# Side-chain edits in a minibinder against a cyanobacterial EfeO-type cupredoxin-like domain

Target, from an EfeO-type cupredoxin-like domain-containing protein of Cyanophyceae: MNQPKVTTNKPLESEKVSTQKANANVKIHNFKFEPTTLKINVGETVKFANSDEEPHTVTATDGSFDSKALDTEEAWTHTFAKSGTFPYICAIHPFMKGTVTVTSAGGNERKNET

Starting minibinder, 70 residues: EEEEEDEEDFDNIENEEDLKAAYRRIVEKSGAKGISREQVDKMAAYYWKKYKGDKRKVKRSLRRFKRALQ

Predicted complex (target, then binder):
């Protein structure tokens, strides 16, 4: 039985990668996140790629994710497992702001409740 | 409009302390909020280490940051 540290501790929702496929992309360019607001469905993966010479981070304002410094041409993916709105910044350049809005499957009737 | 004093300042970056002072001046002149002096100093130290004192890359980073705050 070969199961040291695998099955219990497997947070695969975030990692630094250079070429991993993703459902949606955010480009970090000229001190901006493009698109600034991204809408995705629960379970989708977003690739954040830094095209600036400066390092940038993708850091959730609620602390739920942090790419750490991404150097030029580095990318980071994150899978959003919960619905909601997730504002984030570059922690090195806090004026850089973005938002990922994650929608549940199930349609508008639940969103239309008052 | 371009500020000639900033360009001369950027040409005179000889060490990490010069770079910190240049970044501080950019933030102060811009009136930017949400960037503390400590964050500026850490950012400058990071760029100095990252570029290993390459004055051209350091100067380019200063220009790009200045434009971003405009």

The site lies on target loops, where an acidic stretch (Asp52, Glu53, Glu54) adjoins a largely nonpolar surface (Phe31, Pro55, Ile92, His93, Pro94, Phe95). The starting binder meets it mainly through helices 3 and 4. All structures and outcomes here come from structure prediction, and no binding has been measured.

Every edit is in the binder. Each variant is built on, and compared with, the baseline, meaning the best design so far.

## p.Gln39Leu and p.Lys50Ile

According to the prediction, the p.Gln39Leu and p.Lys50Ile variant binds worse than the baseline. On binder helix 3, Gln39 originally grazes target Pro94, and Lys50 forms a salt bridge with target Asp71. Isoleucine cannot form that bridge, but the variant has no reliable pose, so the cause is unresolved. Neither edit is kept.

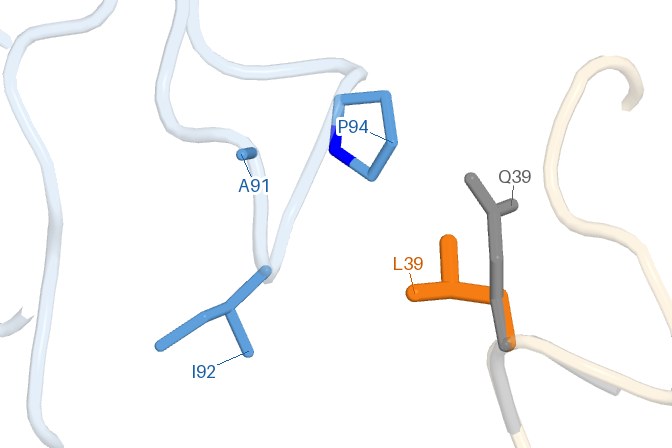
Close-up of p.Gln39Leu laid onto the earlier pose, with the old side chain gray, the new one orange, and target Ala91, Ile92 and Pro94 blue. The close-ups each come from a single predicted structure, whose polar contacts are dashed; only those that persist from model to model count as bonds in the text.

## p.Ser30Ala and p.Gln39Asp

Together, p.Ser30Ala and p.Gln39Asp strengthen predicted binding. Binder Asp39 rests against target Pro94 and Phe95, where glutamine only brushed Pro94. Position 30, in helix 2, has no stable contact either way. Among other shifts, binder Arg64 gains a salt bridge to target Glu53, while binder Lys50 loses its bridge. The shorter side chain at 39 may fit better, although its effect is not isolated. Both edits carry forward.

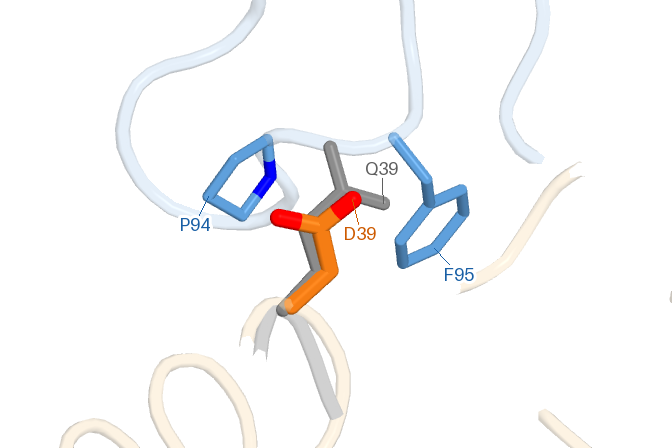
The p.Gln39Asp edit beside target Pro94 and Phe95, with the old binder laid onto the new pose.

## p.Asp39Asn and p.Phe65Met

Following p.Asp39Asn and p.Phe65Met, the binder is expected to bind less tightly. In the baseline, Phe65 on binder helix 4 lies against target Phe31 and Phe95. The variant gives up that ring and the charge at 39, and cannot be placed with confidence. Either loss could matter, and both edits are dropped.

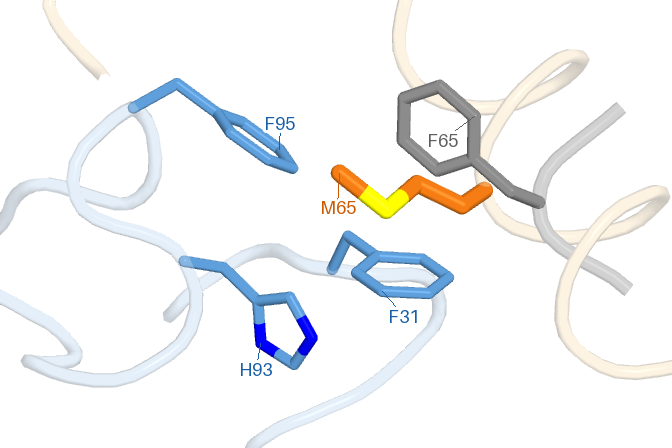
The p.Phe65Met edit with target Phe31, His93 and Phe95.

## p.Lys52Asp and p.Ser61Leu

According to the structural model, p.Lys52Asp with p.Ser61Leu greatly increases binding. Neither binder position, 52 in a loop or 61 in helix 4, contacts the target consistently before or after. Elsewhere, binder Tyr46 gains packing with target Pro55, and binder Tyr47 with target Ile92. Leucine favors helices more than serine does and might steady the binding face, but the contacts do not explain so large a gain. Both edits join the baseline.

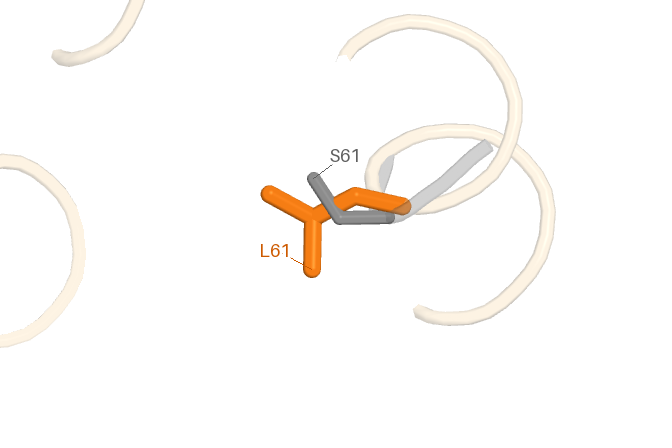
The p.Ser61Leu edit, with no target residue near enough to draw.

## p.Lys42Ile

With p.Lys42Ile, the binder is predicted to bind more strongly. Lysine at this helix 3 position scarcely reaches target Pro94, whereas isoleucine packs against it. A branched hydrocarbon probably suits the nonpolar proline ring better than a flexible, charged side chain does. The gain belongs to this single edit, which is kept.

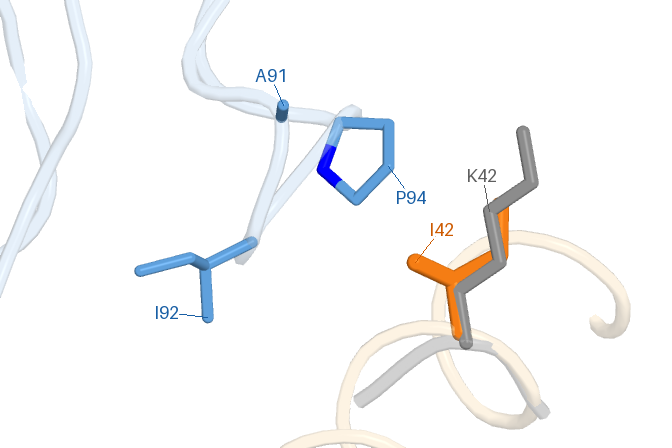
The p.Lys42Ile edit with target Ala91, Ile92 and Pro94.

## p.Ile42Thr and p.Arg64Lys

The p.Ile42Thr and p.Arg64Lys variant is predicted to bind far worse than the baseline. Binder Thr42 still meets target Pro94. On binder helix 4, however, Arg64 bridges to target Asp52 and Glu54, while lysine pairs only with Glu53. Arginine's broad guanidinium group may span the acidic stretch better, though the more polar threonine could also contribute. Both edits are discarded.

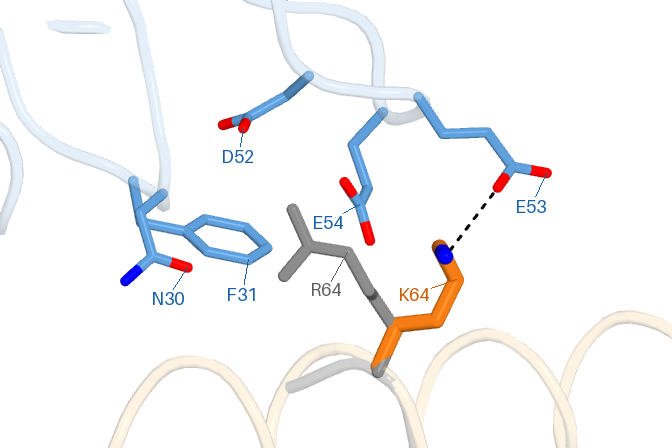
The p.Arg64Lys edit with target Asp52, Glu53 and Glu54.

## p.Tyr47Val and p.Phe65Thr

Combining p.Tyr47Val and p.Phe65Thr sharply weakens modelled binding. Tyr47, on binder helix 3, packs against target His93 and hydrogen-bonds to it, while binder Phe65 touches target Phe31 and Phe95. Small, β-branched replacements probably lack the reach of these rings and suit helices less well. No dependable pose emerges to test this, and the baseline stands.

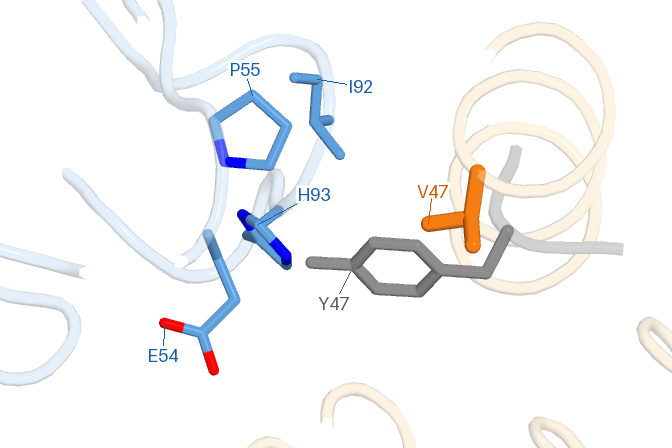
The p.Tyr47Val edit with target Glu54, Pro55, Ile92 and His93.

## p.Arg60Leu and p.Arg64Gln

After p.Arg60Leu and p.Arg64Gln, the binder is expected to bind much less tightly. Binder position 60, on helix 4, loses its salt bridge to target Glu53. Position 64 trades its bridges to target Asp52 and Glu54 for a hydrogen bond to Glu53. Removing positive charge opposite the acidic loop is a likely cause, with each edit's share unknown. Neither is retained.

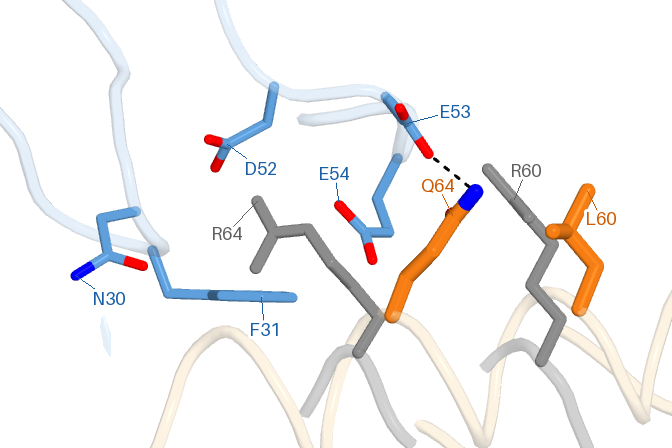
The p.Arg60Leu and p.Arg64Gln edits with target Asp52, Glu53 and Glu54.

## p.Tyr47Asn

In the structural model, p.Tyr47Asn decreases binding. The hydrogen bond and packing with target His93 disappear, and asparagine finds no lasting partner. Binder Arg64 also loses its bridge to target Asp52. A polar group alone seems insufficient here, presumably because it must extend far enough to meet the histidine. Tyrosine stays.

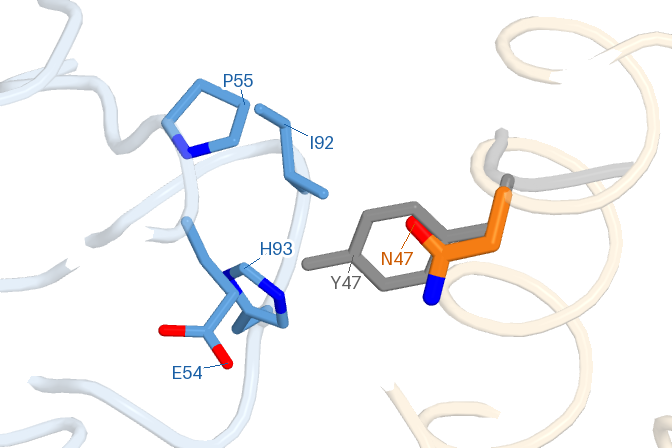
The p.Tyr47Asn edit with target Glu54, Pro55, Ile92 and His93.

## p.Lys20Arg and p.Tyr23Phe

If the binder carries p.Lys20Arg and p.Tyr23Phe, it is predicted to bind more strongly. Both positions lie in helix 2, without persistent target contacts before or after. New packing appears between binder Lys50 and target Pro55, and between binder Ala68 and target Asn30. An indirect adjustment of the helices is possible, but the contacts establish no mechanism. Both edits carry forward.

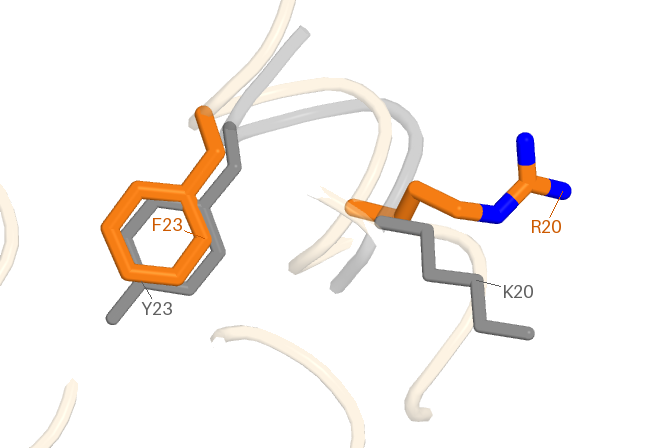
The p.Lys20Arg and p.Tyr23Phe edits, with no target residue near enough to draw.

## p.Tyr46Phe

According to the prediction, the p.Tyr46Phe variant binds about as well as the baseline. Either ring at this helix 3 position lies against target Pro55 and Ile92. These partners are nonpolar, which may be why the hydroxyl is dispensable. The baseline keeps tyrosine.

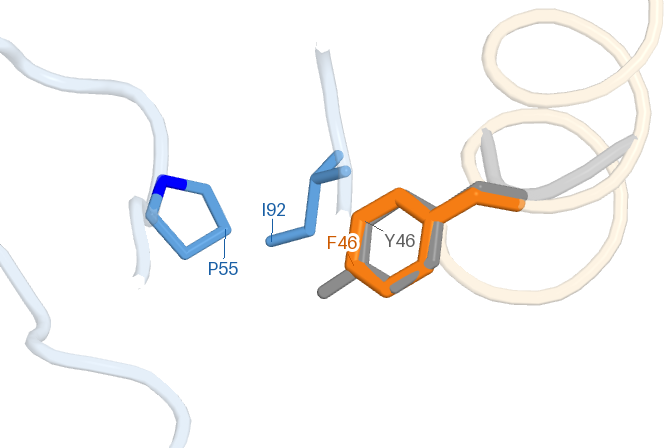
The p.Tyr46Phe edit with target Pro55 and Ile92.

## p.Asp39Pro and p.Tyr47Met

The pair p.Asp39Pro and p.Tyr47Met greatly weakens predicted binding. Binder Pro39 keeps target Pro94 but loses Phe95, and binder Met47 keeps target Glu54 but loses Ile92 and His93. The pose shifts, and binder residues 42, 43 and 46 also lose packing, although Lys50 and Arg64 find new partners. Proline may distort helix 3, and methionine cannot reproduce tyrosine's hydrogen bond, so either could be responsible. Both are dropped.

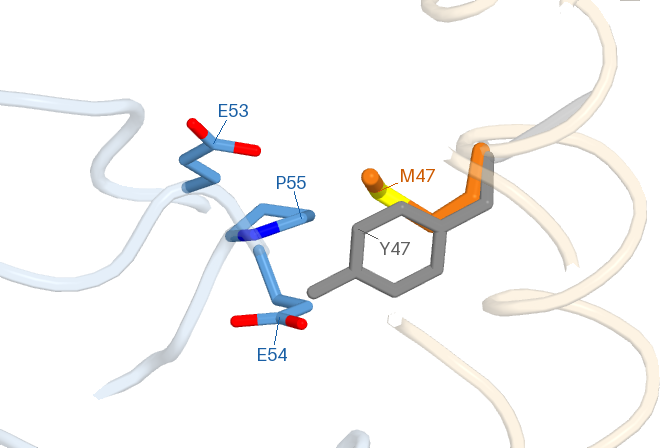
The p.Tyr47Met edit with target Glu53, Glu54 and Pro55, the old binder laid onto the new pose.

## p.Ile13Leu and p.Tyr47His

Following p.Ile13Leu and p.Tyr47His, the binder is expected to bind about as tightly as the baseline. Binder His47 preserves the packing against target Glu54, Ile92 and His93, and the hydrogen bond to His93. Binder loop position 13 has no regular target contact, and binder Lys50 swaps target Pro55 for a bridge to Asp71. Unlike valine, asparagine or methionine, histidine offers a hydrogen-bonding ring, which appears to be what position 47 needs. The baseline is unchanged.

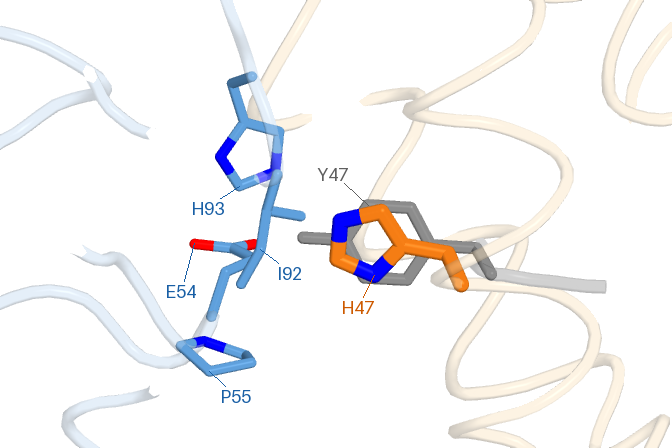
The p.Tyr47His edit with target Glu54, Pro55, Ile92 and His93.

## p.Asp39Asn and p.Met43Leu

According to the structural model, p.Asp39Asn with p.Met43Leu greatly decreases binding. In the baseline, binder Asp39 covers target Pro94 and Phe95, and Met43, one helical turn along, meets target His93 and Phe95. The variant's placement is uncertain. Asparagine at 39 again accompanies a loss, but its effect cannot be separated from that of the branched leucine. Neither edit is kept.

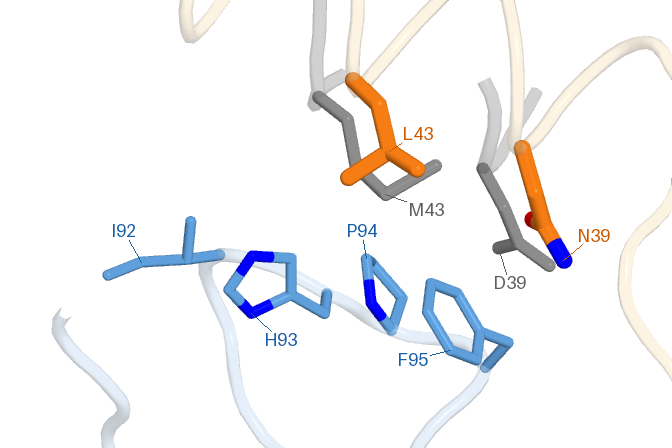
The p.Asp39Asn and p.Met43Leu edits with target Ile92, His93, Pro94 and Phe95.

## p.Arg64Trp

With p.Arg64Trp, the binder is predicted to bind far less strongly. In this baseline, binder Arg64 forms salt bridges with target Asp52, Glu53 and Glu54. Tryptophan lies against target Phe31 and Glu54 and hydrogen-bonds to Glu54, but has no charge. This single edit suggests that aromatic packing cannot replace ion pairing at the acidic loop. Arginine stays.

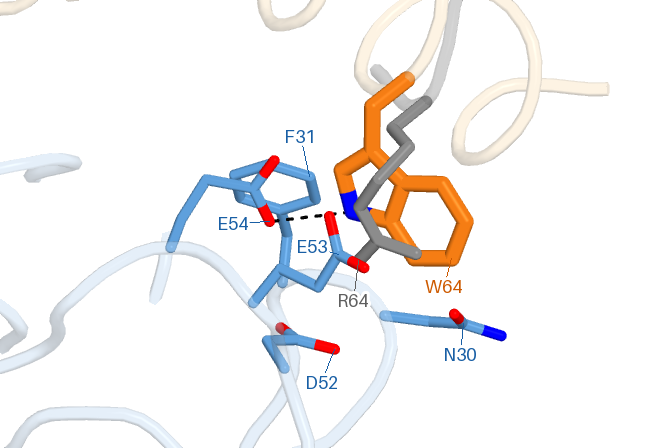
The p.Arg64Trp edit with target Phe31, Asp52, Glu53 and Glu54.

## p.Ile42Val and p.Lys50Met

The p.Ile42Val and p.Lys50Met variant is predicted to bind much as the baseline does. Binder Val42 maintains contact with target Pro94, and binder Met50 with target Pro55. Nonpolar surface appears sufficient against both prolines, with no evident need for charge at 50. The edits are not adopted.

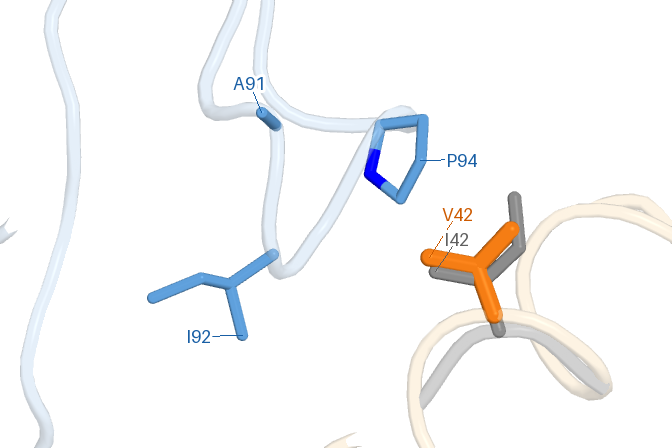
The p.Ile42Val edit with target Ala91, Ile92 and Pro94.

## p.Asp39Phe and p.Lys50Val

Together, p.Asp39Phe and p.Lys50Val severely weaken computed binding. The original residues meet target Pro94 and Phe95, and target Pro55, respectively, but the variant yields no trustworthy pose. Phenylalanine may crowd position 39, or valine may be too short at 50, and the two possibilities cannot be distinguished. The baseline stands.

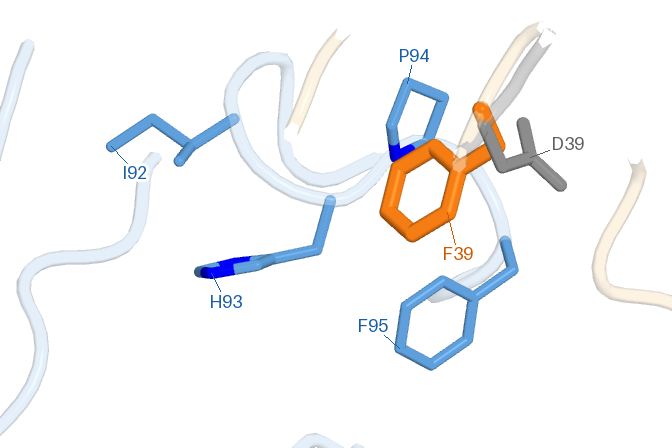
The p.Asp39Phe edit laid onto the earlier pose, with target Ile92, His93, Pro94 and Phe95.

## p.Ile35Thr and p.Phe65Tyr

After p.Ile35Thr and p.Phe65Tyr, the binder is expected to bind much less tightly. Ile35, in a binder loop, packs against target Phe95, which threonine only skims. Binder Tyr65 still meets target Phe31 and Phe95, while binder Arg64 loses packing with target Glu53. Each edit brings a hydroxyl to an aromatic patch, where shedding its water may be costly. Both are discarded.

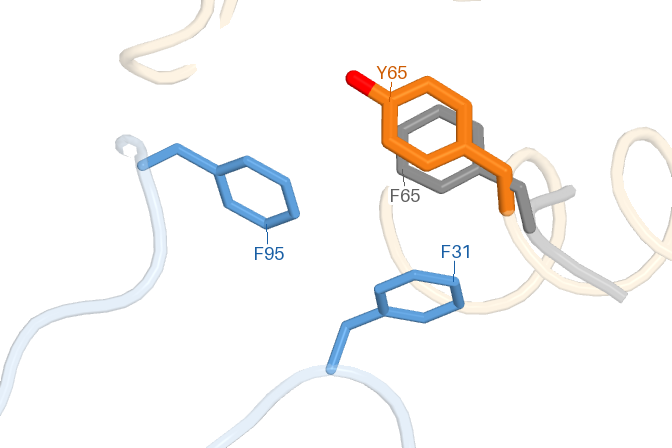
The p.Phe65Tyr edit with target Phe31 and Phe95.

## p.Tyr46Ile and p.Arg64Lys

In the structural model, p.Tyr46Ile with p.Arg64Lys greatly decreases binding. Binder Ile46 keeps target Ile92 but loses Pro55. Binder Lys64 bridges to target Asp52 and Glu54 and touches Phe31, but loses Glu53. Binder Asp39 also parts from target Pro94. Lysine again covers less of the acidic stretch than arginine, although losing the ring at 46 may matter too. Neither edit is kept.

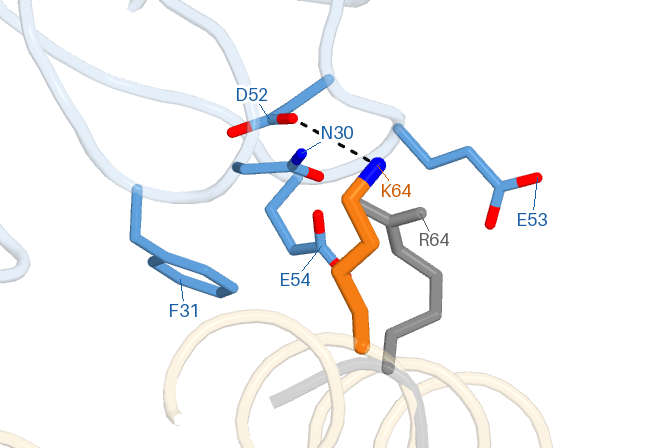
The p.Arg64Lys edit with target Phe31, Asp52, Glu53 and Glu54.

## The combined edits

The best design carries p.Lys20Arg, p.Tyr23Phe, p.Ser30Ala, p.Gln39Asp, p.Lys42Ile, p.Lys52Asp and p.Ser61Leu. It is predicted to bind far better than the starting design. Its interface is modelled with confidence, and here binder Leu61 does pack against target Glu54.

Final sequence: EEEEEDEEDFDNIENEEDLRAAFRRIVEKAGAKGISREDVDIMAAYYWKKYDGDKRKVKRLLRRFKRALQ

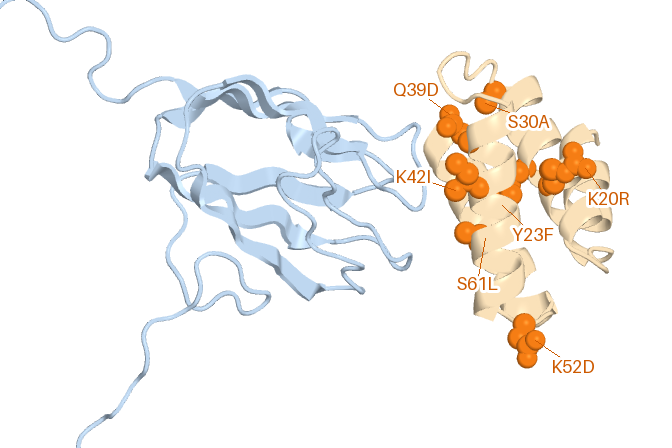
The whole final complex, with the target pale blue, the binder pale orange, and side chains that differ from the start as orange spheres.

## What this target wants from a binder

Opposite target Asp52, Glu53 and Glu54, the predictions favor arginine at binder position 64, accompanied by Arg60. Every variant replacing Arg64 fares far worse, even with lysine, though only tryptophan is tested alone. At target His93, they favor a hydrogen-bonding ring at binder position 47, either tyrosine or histidine.

The target's nonpolar surface is best matched mostly by nonpolar side chains. Binder position 42 takes isoleucine or valine against target Pro94, and position 46 takes tyrosine or phenylalanine against target Pro55 and Ile92. Position 50 accepts lysine or methionine. Binder Ile35, Met43 and Phe65 gather around target Phe95, joined by the compact Asp39. Positions without direct contacts also deserve attention, since a pair of such edits gives the largest predicted step forward.

The predictions argue against removing the charge at binder position 64, removing the ring at 47, or leaving lysine at 42. They also disfavor replacing Asp39 or Phe65 and adding hydroxyls beside target Phe95, although these cautions rest on paired edits.